Interviewer: What is the target?

Designer: A bacterial Roadblock/LAMTOR2 domain-containing protein, possibly just one domain of it. The binder is a nanobody. Nothing here has been made or tested, so all structures and binding effects are computed.

Interviewer: The target sequence is MPFKAILKTLVEKTRGATGAILLDWEGEAVADFSKISDIDLPAIGAHKDIILNRTRDALTRLKGENMSPNAFIGDGVKTIGISTELAKIALSTIKEGYYLVVTMEKNKPLGMAFFESKKAIKDIEREMG

The starting nanobody is QVQLQESGGGLVQAGGSLRLSCAASGTISSFNGMGWYRQAPGKERELVAGISKRGRRIYADSVKSRFTISRDNAKNTVYLQMNSLKPEDTAVYYCAARQHGPGFKRYWGQGTQVTVSS

Predicted complex (target, then binder):
């Protein structure tokens, strides 16, 4: 429950953010929040699932394909910015292999998403214990 | 209810090896992941190695190539093989499991001391 409240604050504070998702190291959603209602809108849900699955796939390939000791495993918070024709995605790593993903309107800057993500990650990591 | 029991810690010379074991009781198949954490004096507890439900493995940068995590589902046991040990590996090592069912839950073992002398 507290994770969803943290994600809500993150999305509401970030101009242009449309949603946020906390993912575990297998890519399963622990919590999410979206400004777009899923009530009676399957097309919006399908777009959200596509973005999340692509992000999970990309992160999995990056982590699985790189054998470098410095690559993507437990070495601190790292960020990935993805720009698509539909949206921008700010992905940040969290302790213990968790990931925070923020979705953004395509014409908004990713910098605010990363800035606000750093704040949210502090709260998330505290709640993780 | 889940209980985790570590074993295999001890004193070892630098360059040596230890194998930690973590036996789990209860419903282990419901875990989203298991792993090993360590806490050195004056430092925060940190993830050393993790293994996901589907067998994906994650290592801290400082121990990759030297440590190997594995799991035996039949014995409900997770192992940490620690090779080429260094004095900076000295810490209490904790087994942990995570479950994302109703509510978020994390279970900890009681810890086992690993001491690497130079």
């Amino acid at each position: 429950m507290p994770f969803k409240a943290i994600l809500k604050t993150l999305v509401e504070k970030t101009r242009g953010a449309t949603g946020a998702i906390l993912l575990d190291w297998e890519g399963e959603a622990v919590a999410d929040f979206s400004k777009i209602s899923d009530i009676d809108l399957p097309a919006i849900g399908a777009h959200k699932d596509i973005i999340l699955n692509r992000t999970r796939d990309a992160l999995t390939r990056l982590k699985g394909e790189n054998m470098s000791p410095n690559a993507f495993i437990g070495d601190g918070v790292k960020t990935i910015g993805i720009s698509t024709e539909l949206a921008k995605i700010a992905l940040s790593t969290i302790k213990e292999g968790y990931y925070l993903v923020v979705t953004m309107e395509k014409n908004k800057p990713l910098g605010m998403a990363f800035f606000e993500s750093k704040k949210a990650i502090k709260d998330i990591e505290r709640e993780m214990g | 209810q889940v209980q985790l029991q570590e074993s295999g810690g001890g004193l070892v010379q630098a360059g040596g090896s230890l194998r930690l074991s973590c036996a789990a009781s209860g419903t282990i198949s419901s875990f989203n992941g298991m792993g090993w954490y360590r806490q050195a004096p004056g430092k925060e507890r940190e993830l050393v190695a993790g293994i996901s439900k589907r067998g994906r493995r994650i290592y801290a940068d400082s121990v990759k190539s030297r440590f190997t995590i594995s799991r035996d589902n039949a014995k409900n046991t997770v192992y940490l093989q620690m090779n080429s040990l260094k004095p900076e590996d000295t810490a209490v090592y904790y087994c942990a499991a995570r479950q994302h069912g109703p509510g978020f839950k994390r279970y900890w073992g009681q810890g086992t001391q690993v001491t690497v002398s130079s």

Where is the site?

Designer: It spans the target's loop around Trp25 and Glu26, the stretch from Glu96 to Tyr98, and the C-terminus. The nanobody meets it with CDR2, CDR3 and framework residues. Numbering is sequential along each chain. Swaps are always in the binder, and the residues they touch are the target's.

Interviewer: What about Y59F with R106F? In CDR2, Tyr59 grazes Ile73. In CDR3, Arg106 salt-bridges Glu96 and hydrogen-bonds to the backbone of Met128 and Gly129.

Designer: The pair is predicted to impair binding severely, and no reliable pose emerges. Phenylalanine cannot make arginine's polar contacts, though either swap could be responsible.

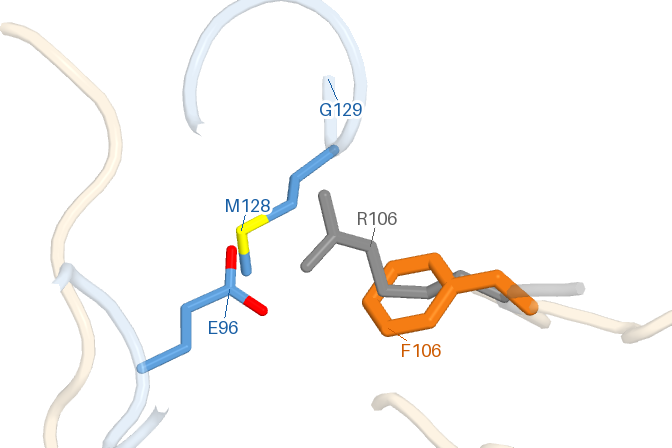
R106F near target Glu96, Met128 and Gly129, with the old side chain gray, the new one orange and the target blue. The close-ups each come from a single predicted structure, whose polar contacts are dashed; some don't hold up in repeat predictions, and the text doesn't count them.

Interviewer: And M34I, at a CDR1 residue with no lasting target contact?

Designer: Predicted affinity hardly moves. Ile34 also stays off the target, and a new salt bridge from binder Arg56 to target Asp49 brings no evident gain. The starting design remains the reference, the best so far, on which each new design builds.

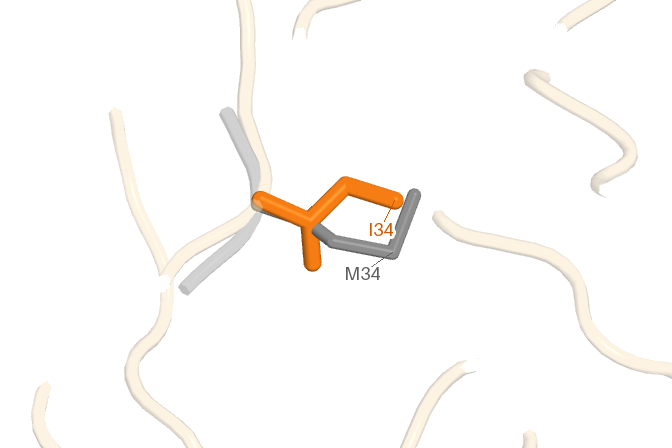
M34I, with no target residue close enough to draw.

Interviewer: How about G50R with Y59P in CDR2, where Gly50 brushes Trp25 and Tyr59 brushes Ile73?

Designer: This design is predicted to bind more weakly, and its placement is uncertain. Arginine may not fit in glycine's space, or proline may distort the backbone.

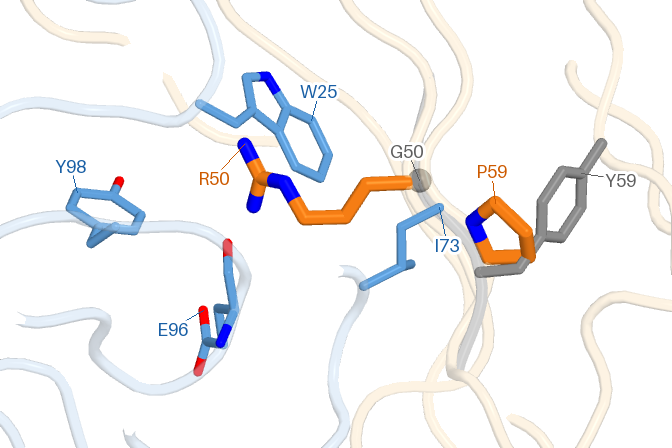
G50R and Y59P near target Trp25, Ile73, Glu96 and Tyr98.

Interviewer: In CDR1, Asn32 lightly touches Asp24, Glu26 and Glu28. What does N32S do?

Designer: It is computed to be roughly neutral. Ser32 grazes only Glu26, so those light contacts seem dispensable.

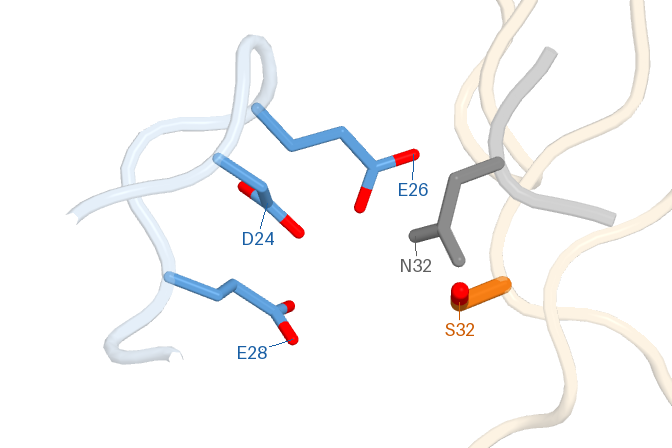
N32S beside target Asp24, Glu26 and Glu28.

Interviewer: Take R56S with H100F. In CDR2, Arg56 hydrogen-bonds to the Trp25 backbone. In CDR3, His100 rests against Asp24 and Val30 and hydrogen-bonds to Tyr98.

Designer: Together they are predicted to bind more tightly, and both enter the reference. Ser56 bonds to Trp25 through its own backbone, and also bonds to and packs against Glu26. Phe100 covers Asp24, Glu28, Val30 and Tyr98. Broader packing and a compact polar residue may both help, despite a lost backbone bond between binder Asp61 and target Ile73.

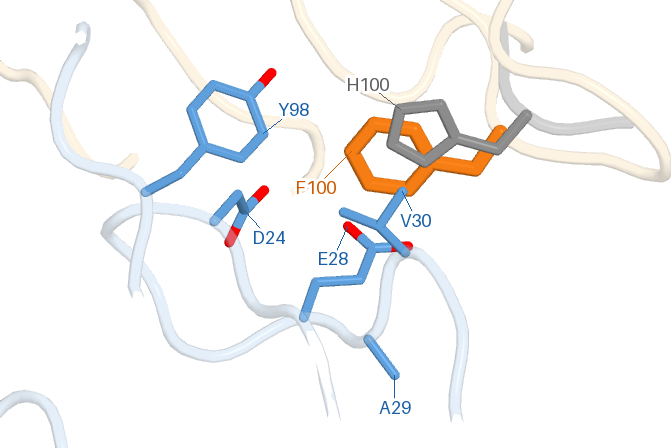
H100F among target Asp24, Glu28, Ala29, Val30 and Tyr98.

Interviewer: What about R106K? Arg106 now pairs with Glu96 and bonds to the Met128 backbone.

Designer: Predicted binding is about the same. Lys106 keeps the backbone bond without the salt bridge, suggesting that the bridge is not essential. Arginine stays.

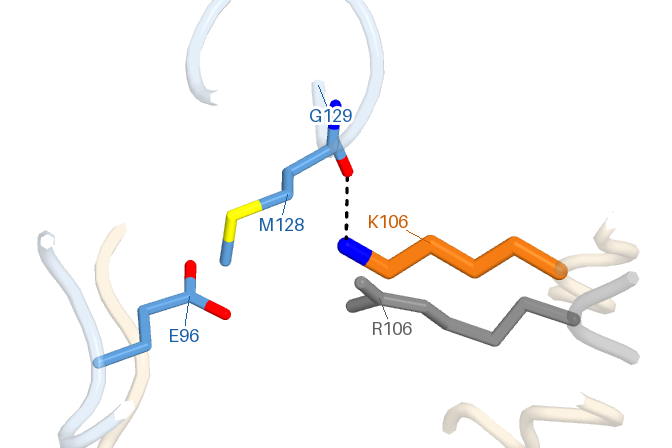
R106K near target Glu96, Met128 and Gly129.

Interviewer: And F100R, replacing the ring that covers Asp24, Glu28, Val30 and Tyr98?

Designer: It is far less likely to bind, by the model, which finds no dependable pose. Despite the nearby acids, this patch apparently prefers a ring's flat surface to a flexible positive charge.

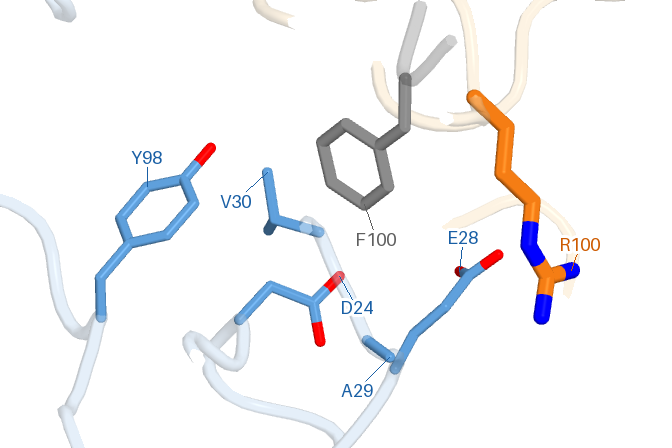
F100R near target Asp24, Glu28, Ala29, Val30 and Tyr98.

Interviewer: Consider G50W with S56N. Gly50 skims Trp25, while Ser56 bonds to Trp25 and Glu26.

Designer: Predicted affinity is much lower, with no settled pose. Both bulky replacements for Gly50 fare badly, which hints at crowding, but neither comes alone.

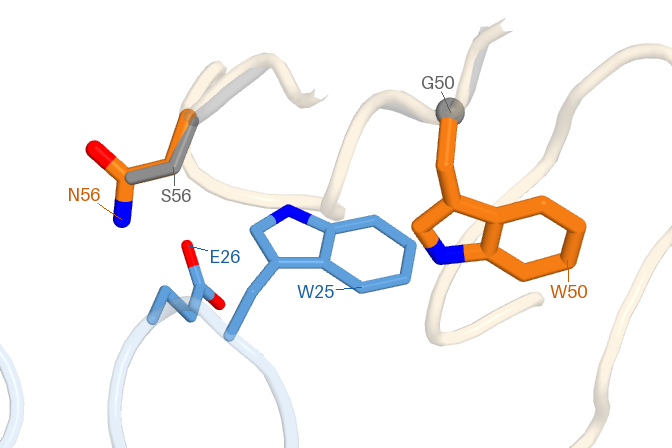
G50W and S56N near target Trp25 and Glu26.

Interviewer: What of S30G, K53R and F100Y? Ser30 in CDR1 has no stable contact, Lys53 in CDR2 grazes Glu26 and Glu28, and Phe100 covers its patch around Val30.

Designer: The trio is computed to be strongly unfavorable, and the pose is unresolved. Tyrosine's hydroxyl might fit that patch poorly, but the other swaps could be to blame.

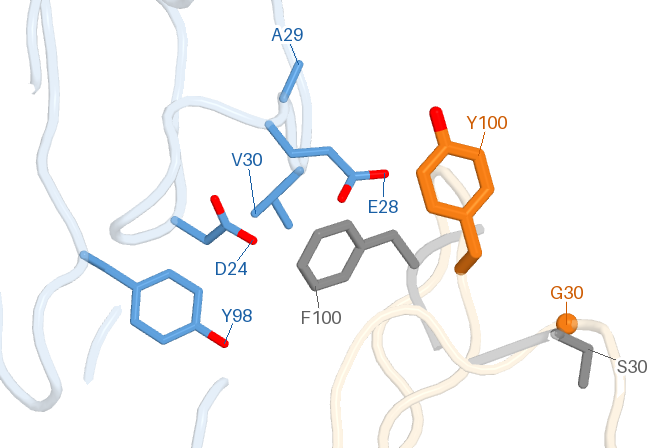
F100Y and S30G, with target Asp24, Glu28, Ala29, Val30 and Tyr98.

Interviewer: Gly33 in CDR1 makes no regular contact. How does G33H fare?

Designer: It is predicted to improve binding and joins the reference. His33 hydrogen-bonds to Asp24 and Tyr98 and packs against both, plus Trp25. Its polar ring probably fills vacant space while satisfying the groups around it, outweighing some lost CDR2 contacts with Trp25 and Glu26.

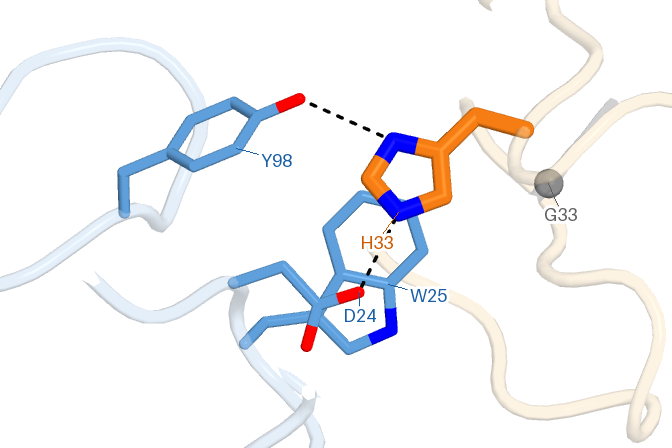
G33H beside target Asp24, Trp25 and Tyr98.

Interviewer: What about S56L with G103N? Ser56 bonds to Trp25 and lies against Glu26, while Gly103 in CDR3 has no persistent contact.

Designer: Predicted affinity is lower. Leu56 keeps the backbone bond and packs on both residues, but loses serine's side-chain bond to Trp25. Asn103 stays off the target. The missing hydroxyl may matter, though replacing glycine could also strain CDR3.

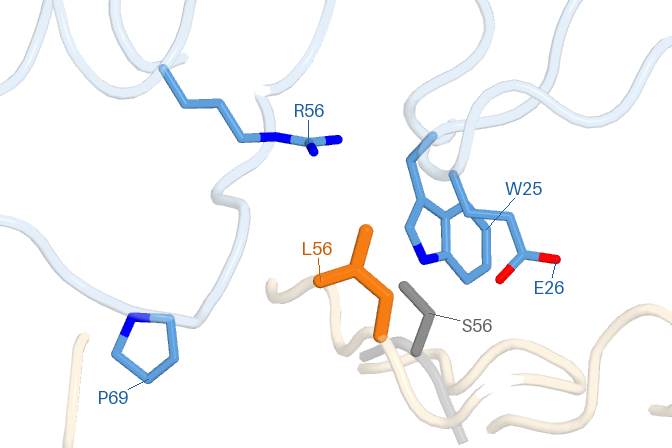
S56L near target Trp25, Glu26, Arg56 and Pro69.

Interviewer: In CDR3, Phe104 nestles against Phe3, Val30, Tyr98 and Met128. What happens with F104L?

Designer: It is predicted to bind much more weakly. Leu104 touches the same residues, so its partners alone don't explain that. Binder Phe100 loses its packing on target Tyr98, however, so the larger ring may both fill the hydrophobic patch and support its neighbor.

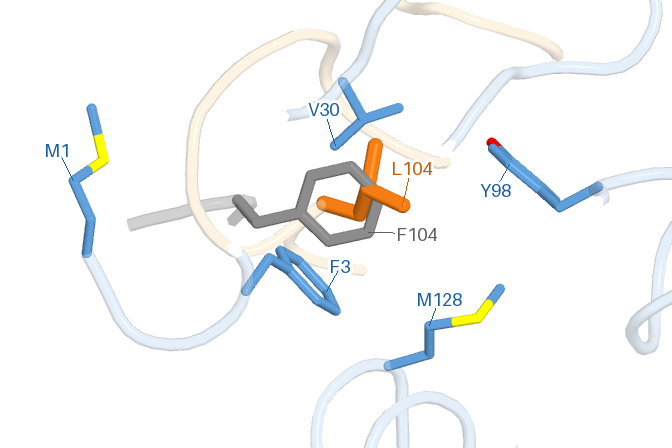
F104L among target Met1, Phe3, Val30, Tyr98 and Met128.

Interviewer: And S52Y with Y59V? In CDR2, Ser52 hydrogen-bonds to Glu26. Tyr59 now packs against Asn70 and Phe72, with backbone bonds to Ala71 and Ile73.

Designer: The combination is computed to be highly unfavorable and yields no trustworthy pose. Tyrosine may crowd position 52, or valine may give up useful packing at 59.

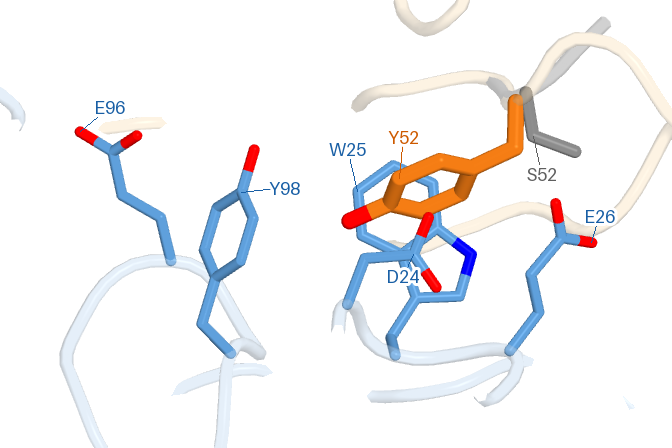
S52Y near target Asp24, Trp25, Glu26, Glu96 and Tyr98.

Interviewer: What about S52D alone, at that same partner of Glu26?

Designer: By the model, it is less likely to bind. Asp52 loses the bond and sits near the target's Asp24, so repulsion is a plausible cause. Binder Ser56 also loses its backbone bond to Trp25.

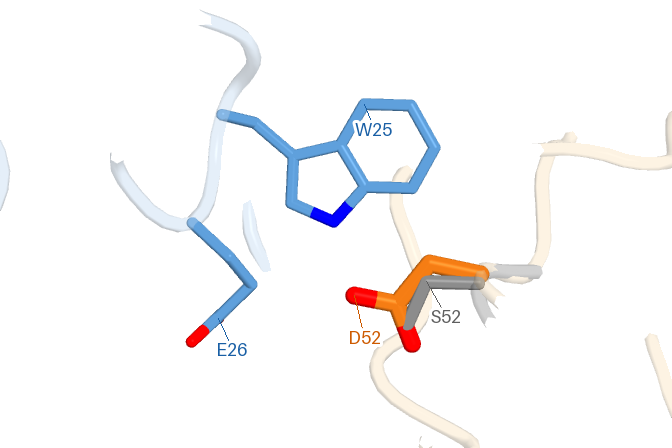
S52D beside target Trp25 and Glu26.

Interviewer: How do R57T, I58Y and G101S fare? In CDR2, Arg57 makes a backbone bond with Ala71, and Ile58 contacts Trp25, Ala71, Phe72 and Ile73. In CDR3, Gly101 skims Met1.

Designer: Predicted affinity is higher, and all three enter the reference. Tyr58 packs against Trp25, Glu96 and Gly97, Thr57 only brushes Trp25 and Asn70, and Ser101 has no firm contact. The new aromatic packing is a plausible explanation, but no design isolates it.

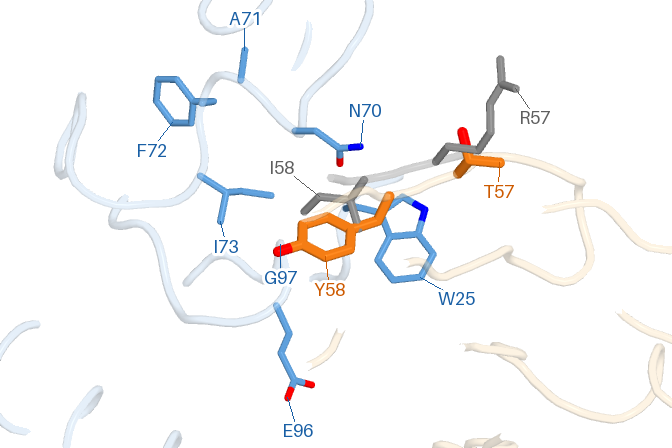
I58Y and R57T near target Trp25, Asn70, Ala71, Phe72, Ile73, Glu96 and Gly97.

Interviewer: And S30T, where Ser30 sits clear of the target?

Designer: Predicted binding is essentially unchanged, probably because Thr30 makes no steady contact either. Serine stays.

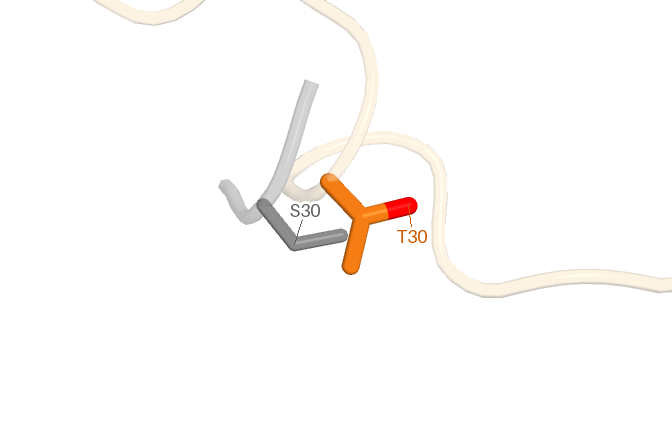
S30T, with no target residue near enough to show.

Interviewer: Which design is best overall?

Designer: The one carrying G33H, R56S, R57T, I58Y, H100F and G101S. It is predicted to bind far more tightly than the start, with a confidently modelled interface.

Its sequence is QVQLQESGGGLVQAGGSLRLSCAASGTISSFNHMGWYRQAPGKERELVAGISKRGSTYYADSVKSRFTISRDNAKNTVYLQMNSLKPEDTAVYYCAARQFSPGFKRYWGQGTQVTVSS

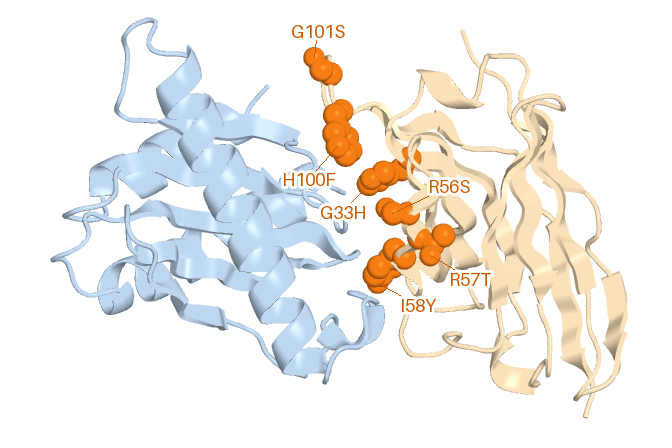
The final complex, with the target pale blue, the binder pale orange and the changed side chains as orange spheres.

Interviewer: What does this target want from a binder?

Designer: The predictions favor phenylalanines at binder positions 100 and 104 over the target's Val30 and Tyr98, and a histidine at 33 bonding to Asp24 and Tyr98. Beside the target's Trp25 and Glu26, they favor small, neutral hydroxyl side chains at 52 and probably 56, with tyrosine at 58 a likely help. The binder's framework residues Tyr37 and Leu47 stay against target Glu96.

They disfavor arginine at 100, leucine at 104 and aspartate at 52. Bulk at 50 and replacing binder Tyr59 also look risky, though those swaps only appear in combinations.